Target, methylmalonyl-CoA epimerase: MITGLDHVAIAVKNLEETVRLYETVLGLKAERIEPFPPQKVKVAIFRLGETKIELISPMSPESTVARFLEKRGEGLHHIAIQVDNLEETLEILKAKGVKLVDEKPRLGVEGVKVAFIHPKSMSGVLVELCQKH

Starting minibinder: METEAERLSRELMARMPGHVELLREVFGGDDQVEAMLRGNKDALRSFHFEFRRAFTAEEQALYDRIMELLDQ

This is the structural model for those sequences.
């Protein structure tokens, strides 16, 4: 069962400029901005209650985010949806004929179960399903 | 001949075939997949960043070992 929206990730060309845009247009305040120099990306987090908006920008043309921007342009990178039972959810989705990247949950190193729905089944949107408990 | 880092990179990618396909289709295309197969540090780091939440403990250990070999 869907229990909430965990985060929305948005790929942008200029992180600082987009942070200013979100602050002025929406009245939000970036909770933090974190560089990931080895991965050559920067991330800005806006917390909206229990949900987050994550802005992601490249620090160099070599990053996967830069390639995403080149191919798809600025915009929605993915959404992450919380579920209470990922195994059960995946079985229901399989029965509906949904194309899954992961047919079984992957237990990430932080103890969160994760699986992806392929964008072909979600109108071009990459959907992450996560179960924290 | 294939280096140890290249061999482990191929093993990691074989454990995550759907994510490799996403990389091709959405994030980086065929040239990034090829770079990972050759043990390219930046390509492997980008792949790890994109899918870090989905790496199992075993996959994370493989990734860490690959980075250790490439950082010598």
């Amino acid at each position: 069962m869907i229990t909430g929206l965990d985060h929305v990730a948005i790929a942008v060309k200029n992180l600082e400029e987009t942070v200013r845009l979100y602050e002025t247009v929406l009245g939000l305040k970036a909770e933090r901005i974190e560089p990931f120099p080895p991965q050559k990306v920067k991330v800005a987090i806006f917390r909206l209650g229990e949900t987050k908006i994550e802005l992601i920008s490249p620090m160099s043309p070599e990053s996967t985010v830069a390639r995403f921007l080149e191919k798809r342009g600025e915009g929605l990178h993915h959404i992450a949806i919380q579920v209470d039972n990922l195994e059960e959810t995946l079985e229901i989705l399989k029965a509906k004929g949904v194309k899954l990247v992961d047919e079984k949950p992957r237990l990430g190193v932080e103890g969160v179960k994760v699986a992806f729905i392929h964008p072909k089944s979600m109108s071009g949107v990459l959907v992450e399903l996560c179960q924290k408990h | 001949m294939e280096t140890e880092a290249e061999r482990l990179s191929r093993e990691l990618m074989a454990r995550m075939p759907g994510h490799v396909e996403l990389l091709r289709e959405v994030f980086g295309g065929d040239d990034q997949v090829e770079a990972m197969l050759r043990g390219n540090k930046d390509a492997l780091r980008s792949f790890h960043f994109e899918f870090r939440r989905a790496f199992t403990a075993e996959e994370q250990a493989l990734y860490d070992r690959i980075m250790e070999l490439l950082d010598q």

The site spans strands of the target, including F36, H77, R106 and F116, and helical residues such as T64 and R67. The structures are computed, so every effect on binding below is a prediction rather than a measurement. Each mutant is compared with the parent sequence, the best binder so far.

## Mutant 1

What does F27A/E50Y do in binder helices 2 and 4?

Result: Predicted binding is weaker. F27 lies against the target's T64, F68, H77 and L126, whereas alanine touches only R67. Y50 keeps the glutamate's hydrogen bond to target H77, so the missing phenyl ring is the likelier cause, though neither substitution is isolated.

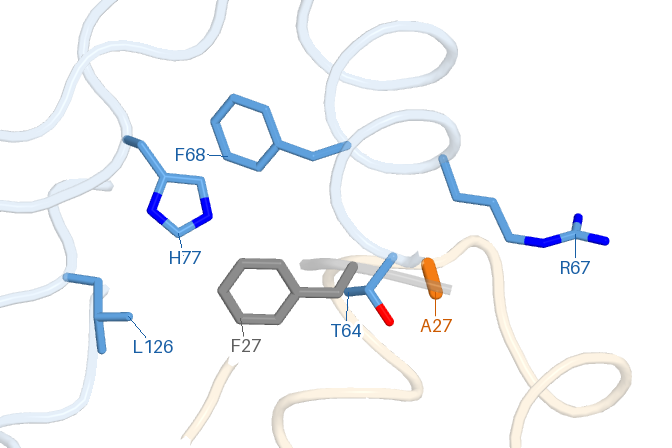
F27A beside target T64, R67, F68, H77 and L126, with the old side chain gray, the new one orange and target residues blue. Throughout, dashed lines are the polar contacts of just the one model drawn; only those that persist from model to model count as bonds in the text.

## Mutant 2

How does H19Q/R45N fare in the same two helices?

Result: The modelled interface improves, and this becomes the parent sequence. Q19 retains the hydrogen bond to target D102 while giving up contact with V101 and F116. N45 still touches target P38, now also bonding to its backbone and reaching Q39. The shorter polar side chain may fit better, but either substitution could be responsible.

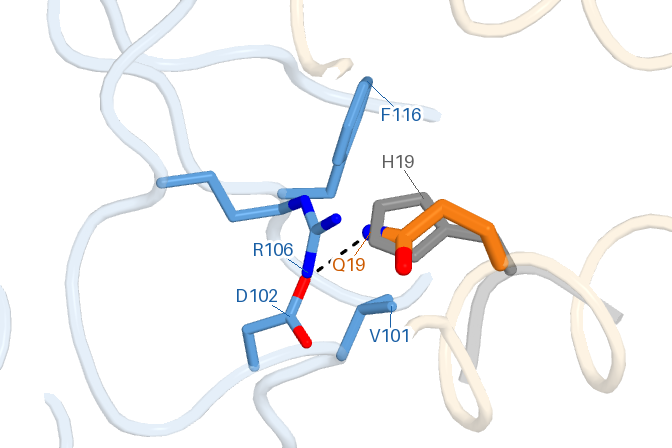
H19Q with target V101, D102, R106 and F116.

## Mutant 3

What follows from D42N, which removes a charge from helix 4?

Result: Predicted binding is essentially unchanged, and the parent stays. Aspartate forms a salt bridge with target K40 but sits near the like-charged E62. Asparagine trades both for a hydrogen bond to E62, and the effects may cancel.

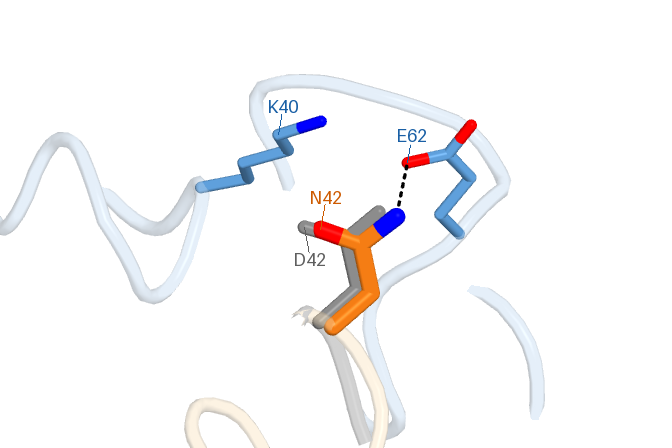
D42N with target K40 and E62.

## Mutant 4

What happens with E21K/F55Y, in helix 2 and the loop after helix 4?

Result: The mutant scores far below the parent. E21 pairs with target K99, and F55 bonds backbone to backbone with target V109. Lysine could repel K99, but the mutant has no reliable modelled placement to test that idea.

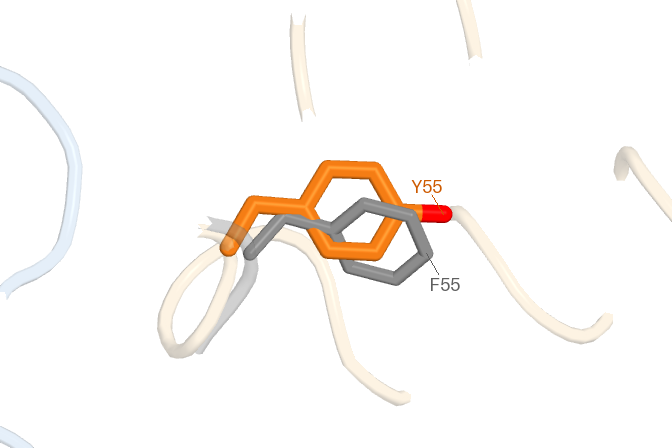
F55Y, with no target residue near enough to draw.

## Mutant 5

How does A54V affect the end of helix 4?

Result: The modelled interaction gets much weaker. Alanine rests on target V114 and F116 and hydrogen-bonds through its backbone to R106. Valine preserves these contacts, but neighbouring binder R53 loses its salt bridge to target E54. The branched side chain probably crowds a tight space.

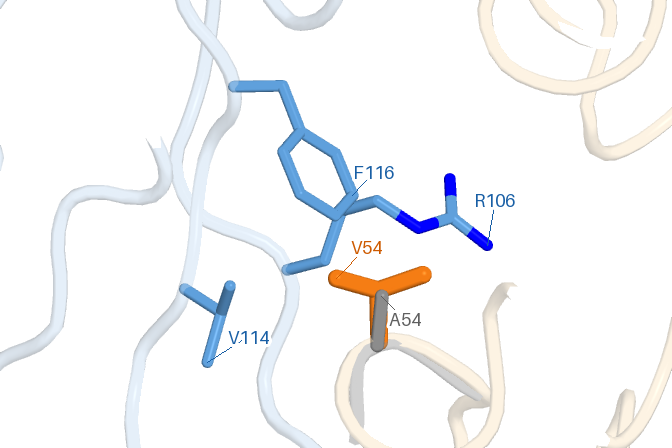
A54V with target R106, V114 and F116.

## Mutant 6

What about D31L in helix 3, together with A54R?

Result: Predicted binding is far weaker. D31 only grazes target R67, while arginine at 54 would bring bulk and positive charge near target R106. This suggests a cause, but the complex is too uncertain to show new contacts.

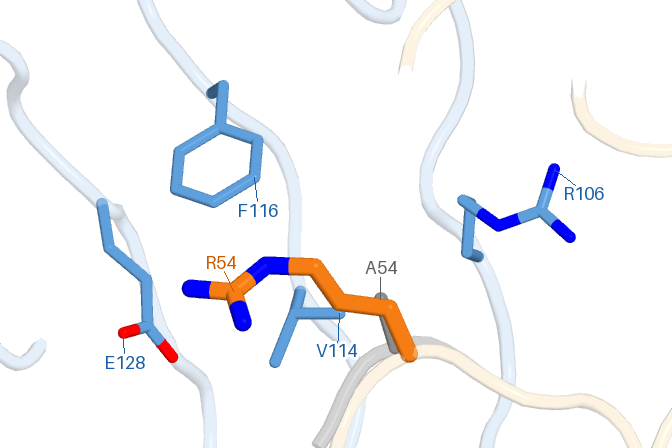
A54R with target R106, V114, F116 and E128.

## Mutant 7

How does Q19H/A54L compare?

Result: The modelled interface deteriorates sharply. The restored histidine still bonds to target D102 and regains V101. Leucine adds contact with target R106 and A115, yet binder E21 and L22 lose target K99 and L126, respectively. Crowding at 54 is plausible, although the reversion may contribute.

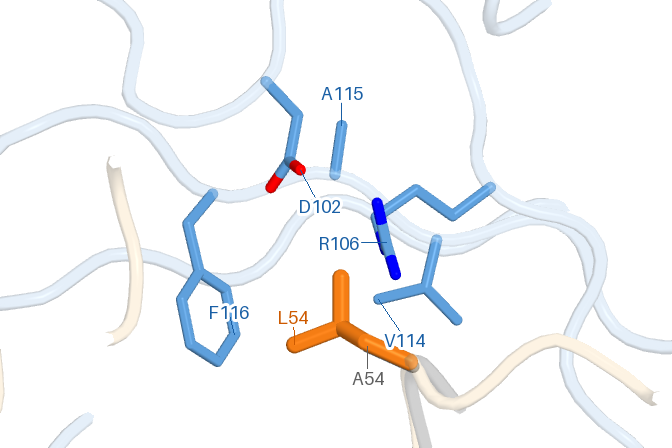
A54L with target D102, R106, V114, A115 and F116.

## Mutant 8

What is the effect of Q32I/T56S, in helix 3 and the loop after helix 4?

Result: The pair is predicted to weaken binding. Isoleucine lies against target T64 and R67 as glutamine does, but cannot supply its hydrogen bond to R67. Position 56 is marginal with either side chain, so the lost bond may matter more.

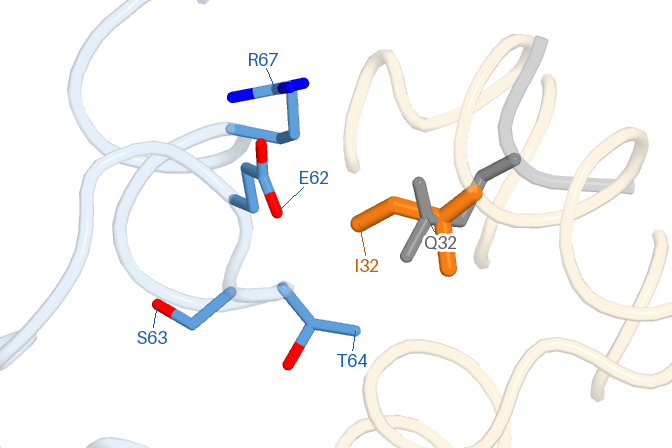
Q32I with target E62, S63, T64 and R67.

## Mutant 9

What does L23F do in helix 2?

Result: Predicted binding is stronger, and F23 is carried forward. Leucine scarcely reaches target T64, whereas the larger ring settles against it, perhaps filling spare room. Binder H48 also gains a hydrogen bond to target Q39, although E21 loses its salt bridge.

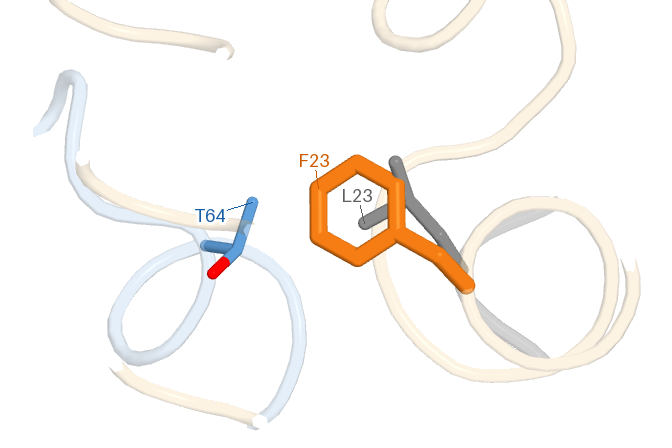
L23F with target T64.

## Mutant 10

How does A54Q/Y63W fare in helices 4 and 5?

Result: It scores below the parent. Q54 gains a hydrogen bond to target E128, but tryptophan loses the tyrosine's bond to target Q39, and F23 leaves target T64. Either added bulk at 54 or the missing hydroxyl could explain the decline.

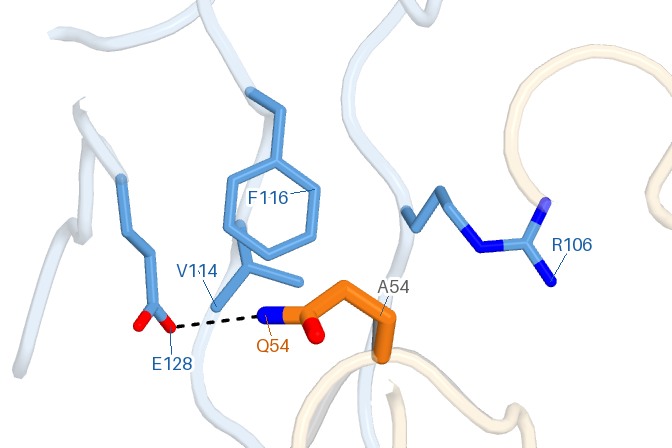
A54Q with target R106, V114, F116 and E128.

## Mutant 11

What follows from S46V/E50R, a turn apart in helix 4?

Result: The modelled interaction gets far weaker. In the parent, S46 touches target T64, and E50 hydrogen-bonds to T64 and H77. Added bulk and reversed charge could disrupt this polar patch, but no dependable binding geometry emerges.

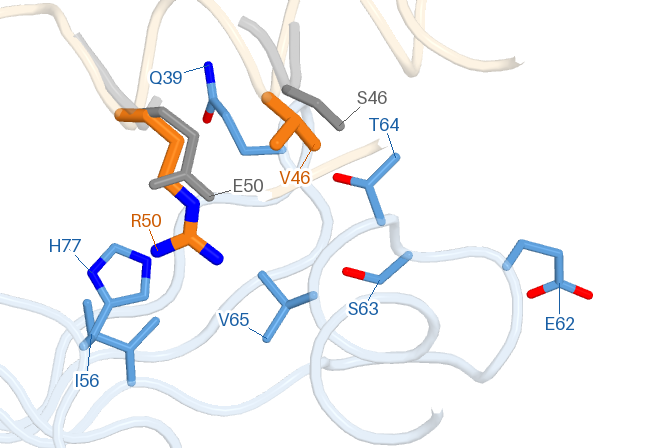
S46V/E50R with target residues including T64, V65 and H77.

## Mutant 12

What happens when E25D shortens an acid in helix 2?

Result: The mutant scores level with the parent, which is retained. Both acids hydrogen-bond to target H118, so either length seems adequate.

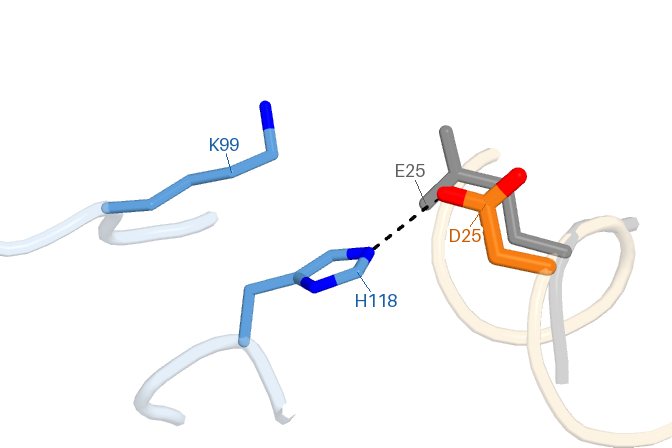
E25D with target K99 and H118.

## Mutant 13

What does E25Q/E50S do by removing two negative charges?

Result: It is predicted to weaken binding greatly. Q25 keeps the bond to target H118, but S50 loses the glutamate's bonds to target T64 and H77. Serine is probably too short, though the lost charge at 25 may also count.

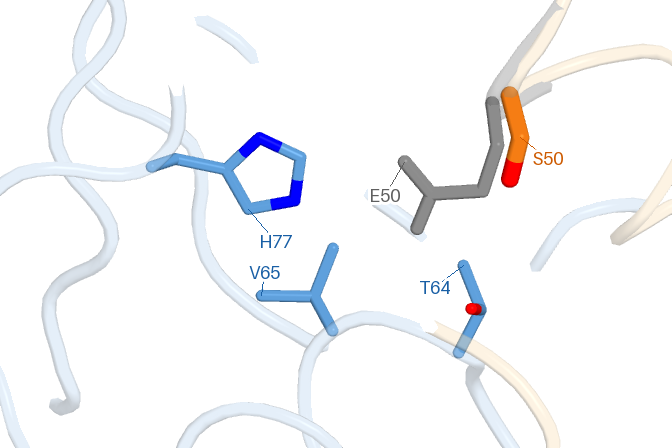
E50S with target T64, V65 and H77.

## Mutant 14

How does N45S/F51W affect helix 4?

Result: The modelled interface deteriorates. Serine still bonds to the backbone of target P38 but no longer packs against that residue. W51 meets target F116 as phenylalanine does, while binder A54 loses target V114. The contacts do not single out either substitution.

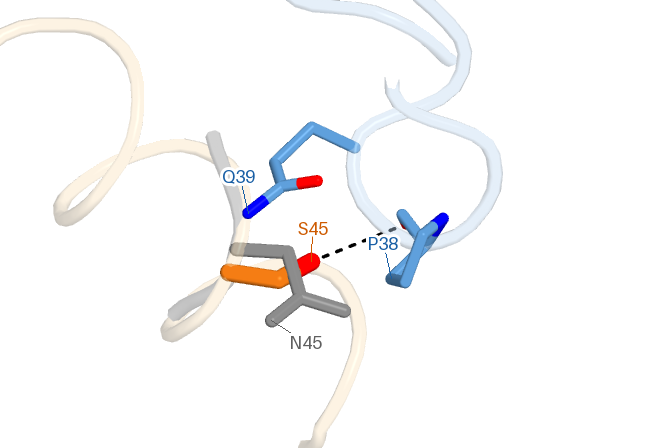
N45S with target P38 and Q39.

## Mutant 15

What happens when G18I/G28E replaces two glycines in helix 2?

Result: Predicted binding is much weaker. G18 hardly touches the target, while I18 meets its L100, V101 and D102. E28 turns a backbone bond to target R67 into a salt bridge, as binder D31 loses its own. These gains do not explain the outcome; strain from replacing glycine is one possibility.

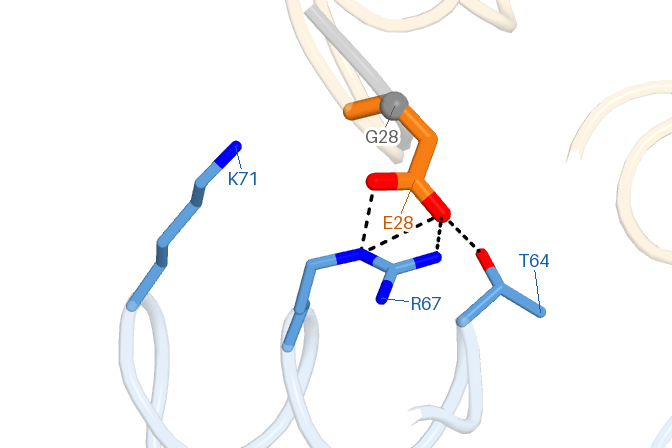
G28E with target T64, R67 and K71.

## Mutant 16

How does F51E/A57L fare in helices 4 and 5?

Result: It scores well below the parent, by a large margin. Leucine firms up a faint contact with target V109. However, glutamate loses the phenylalanine's packing against target F116, and A54 leaves V114 and F116. A charge probably suits this hydrophobic surface poorly.

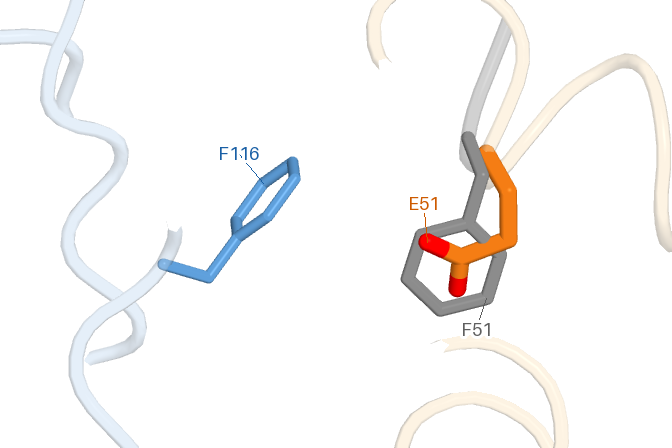
F51E with target F116.

## Mutant 17

What is the effect of E59D in helix 5?

Result: The modelled interaction holds steady, and the parent is kept. Both acids form a salt bridge with target R106, suggesting that length matters little here.

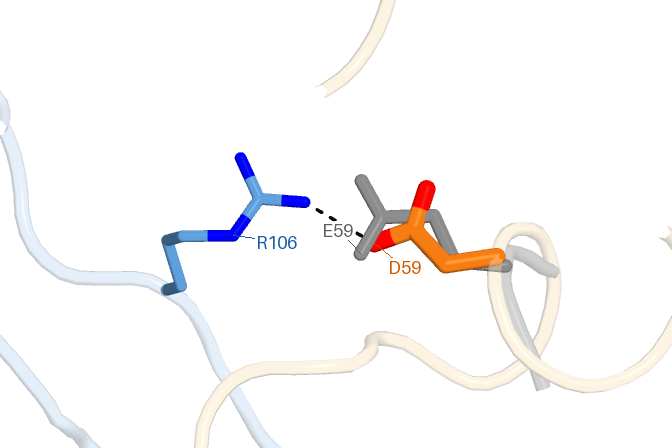
E59D with target R106.

## Mutant 18

What does E25D/S46G do in helices 2 and 4?

Result: The pair is predicted to strengthen binding and is kept. D25 bonds to target H118 and now packs against it too, while glycine eases the serine's contact with target T64. Since E25D alone is neutral, the gain points to S46G or the combination, perhaps through extra room beside T64.

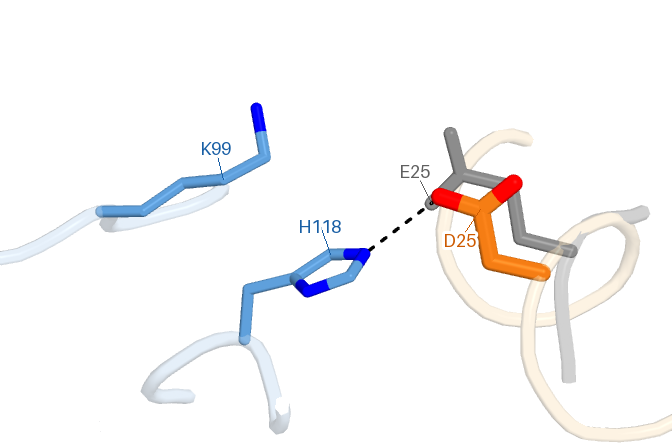
E25D with target K99 and H118.

## What the target wants

The best design carries H19Q/L23F/E25D/R45N/S46G and scores far above the start.

Final sequence: METEAERLSRELMARMPGQVELFRDVFGGDDQVEAMLRGNKDALNGFHFEFRRAFTAEEQALYDRIMELLDQ

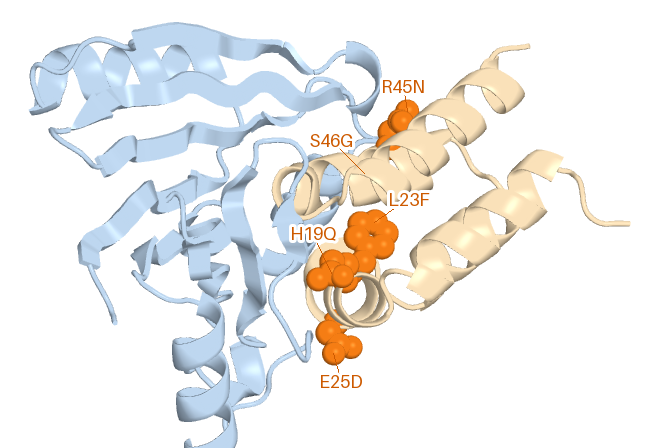
The final complex, with the target pale blue, the binder pale orange and the changed side chains as orange spheres.

The predictions favor aromatic side chains at binder 27, against target F68, H77 and L126, and at 51, against target F116. Phenylalanine also suits 23, although its contact with target T64 does not persist. Binder L22 and F49 make broad hydrophobic contacts but are never varied.

Among polar positions, the models favor glutamate at 50 for target T64 and H77, and Q19 with N45 for target D102 and P38. Either acid serves at 25 and 59, facing target H118 and R106.

Small residues are favored at 54, where every larger replacement comes in a lower-scoring mutant, and apparently at 46. The predictions argue against bulk at these positions. With less certainty, because the substitutions come in pairs, they also argue against replacing G18 and G28, reversing the charge at 21 or 50, or making 51 acidic.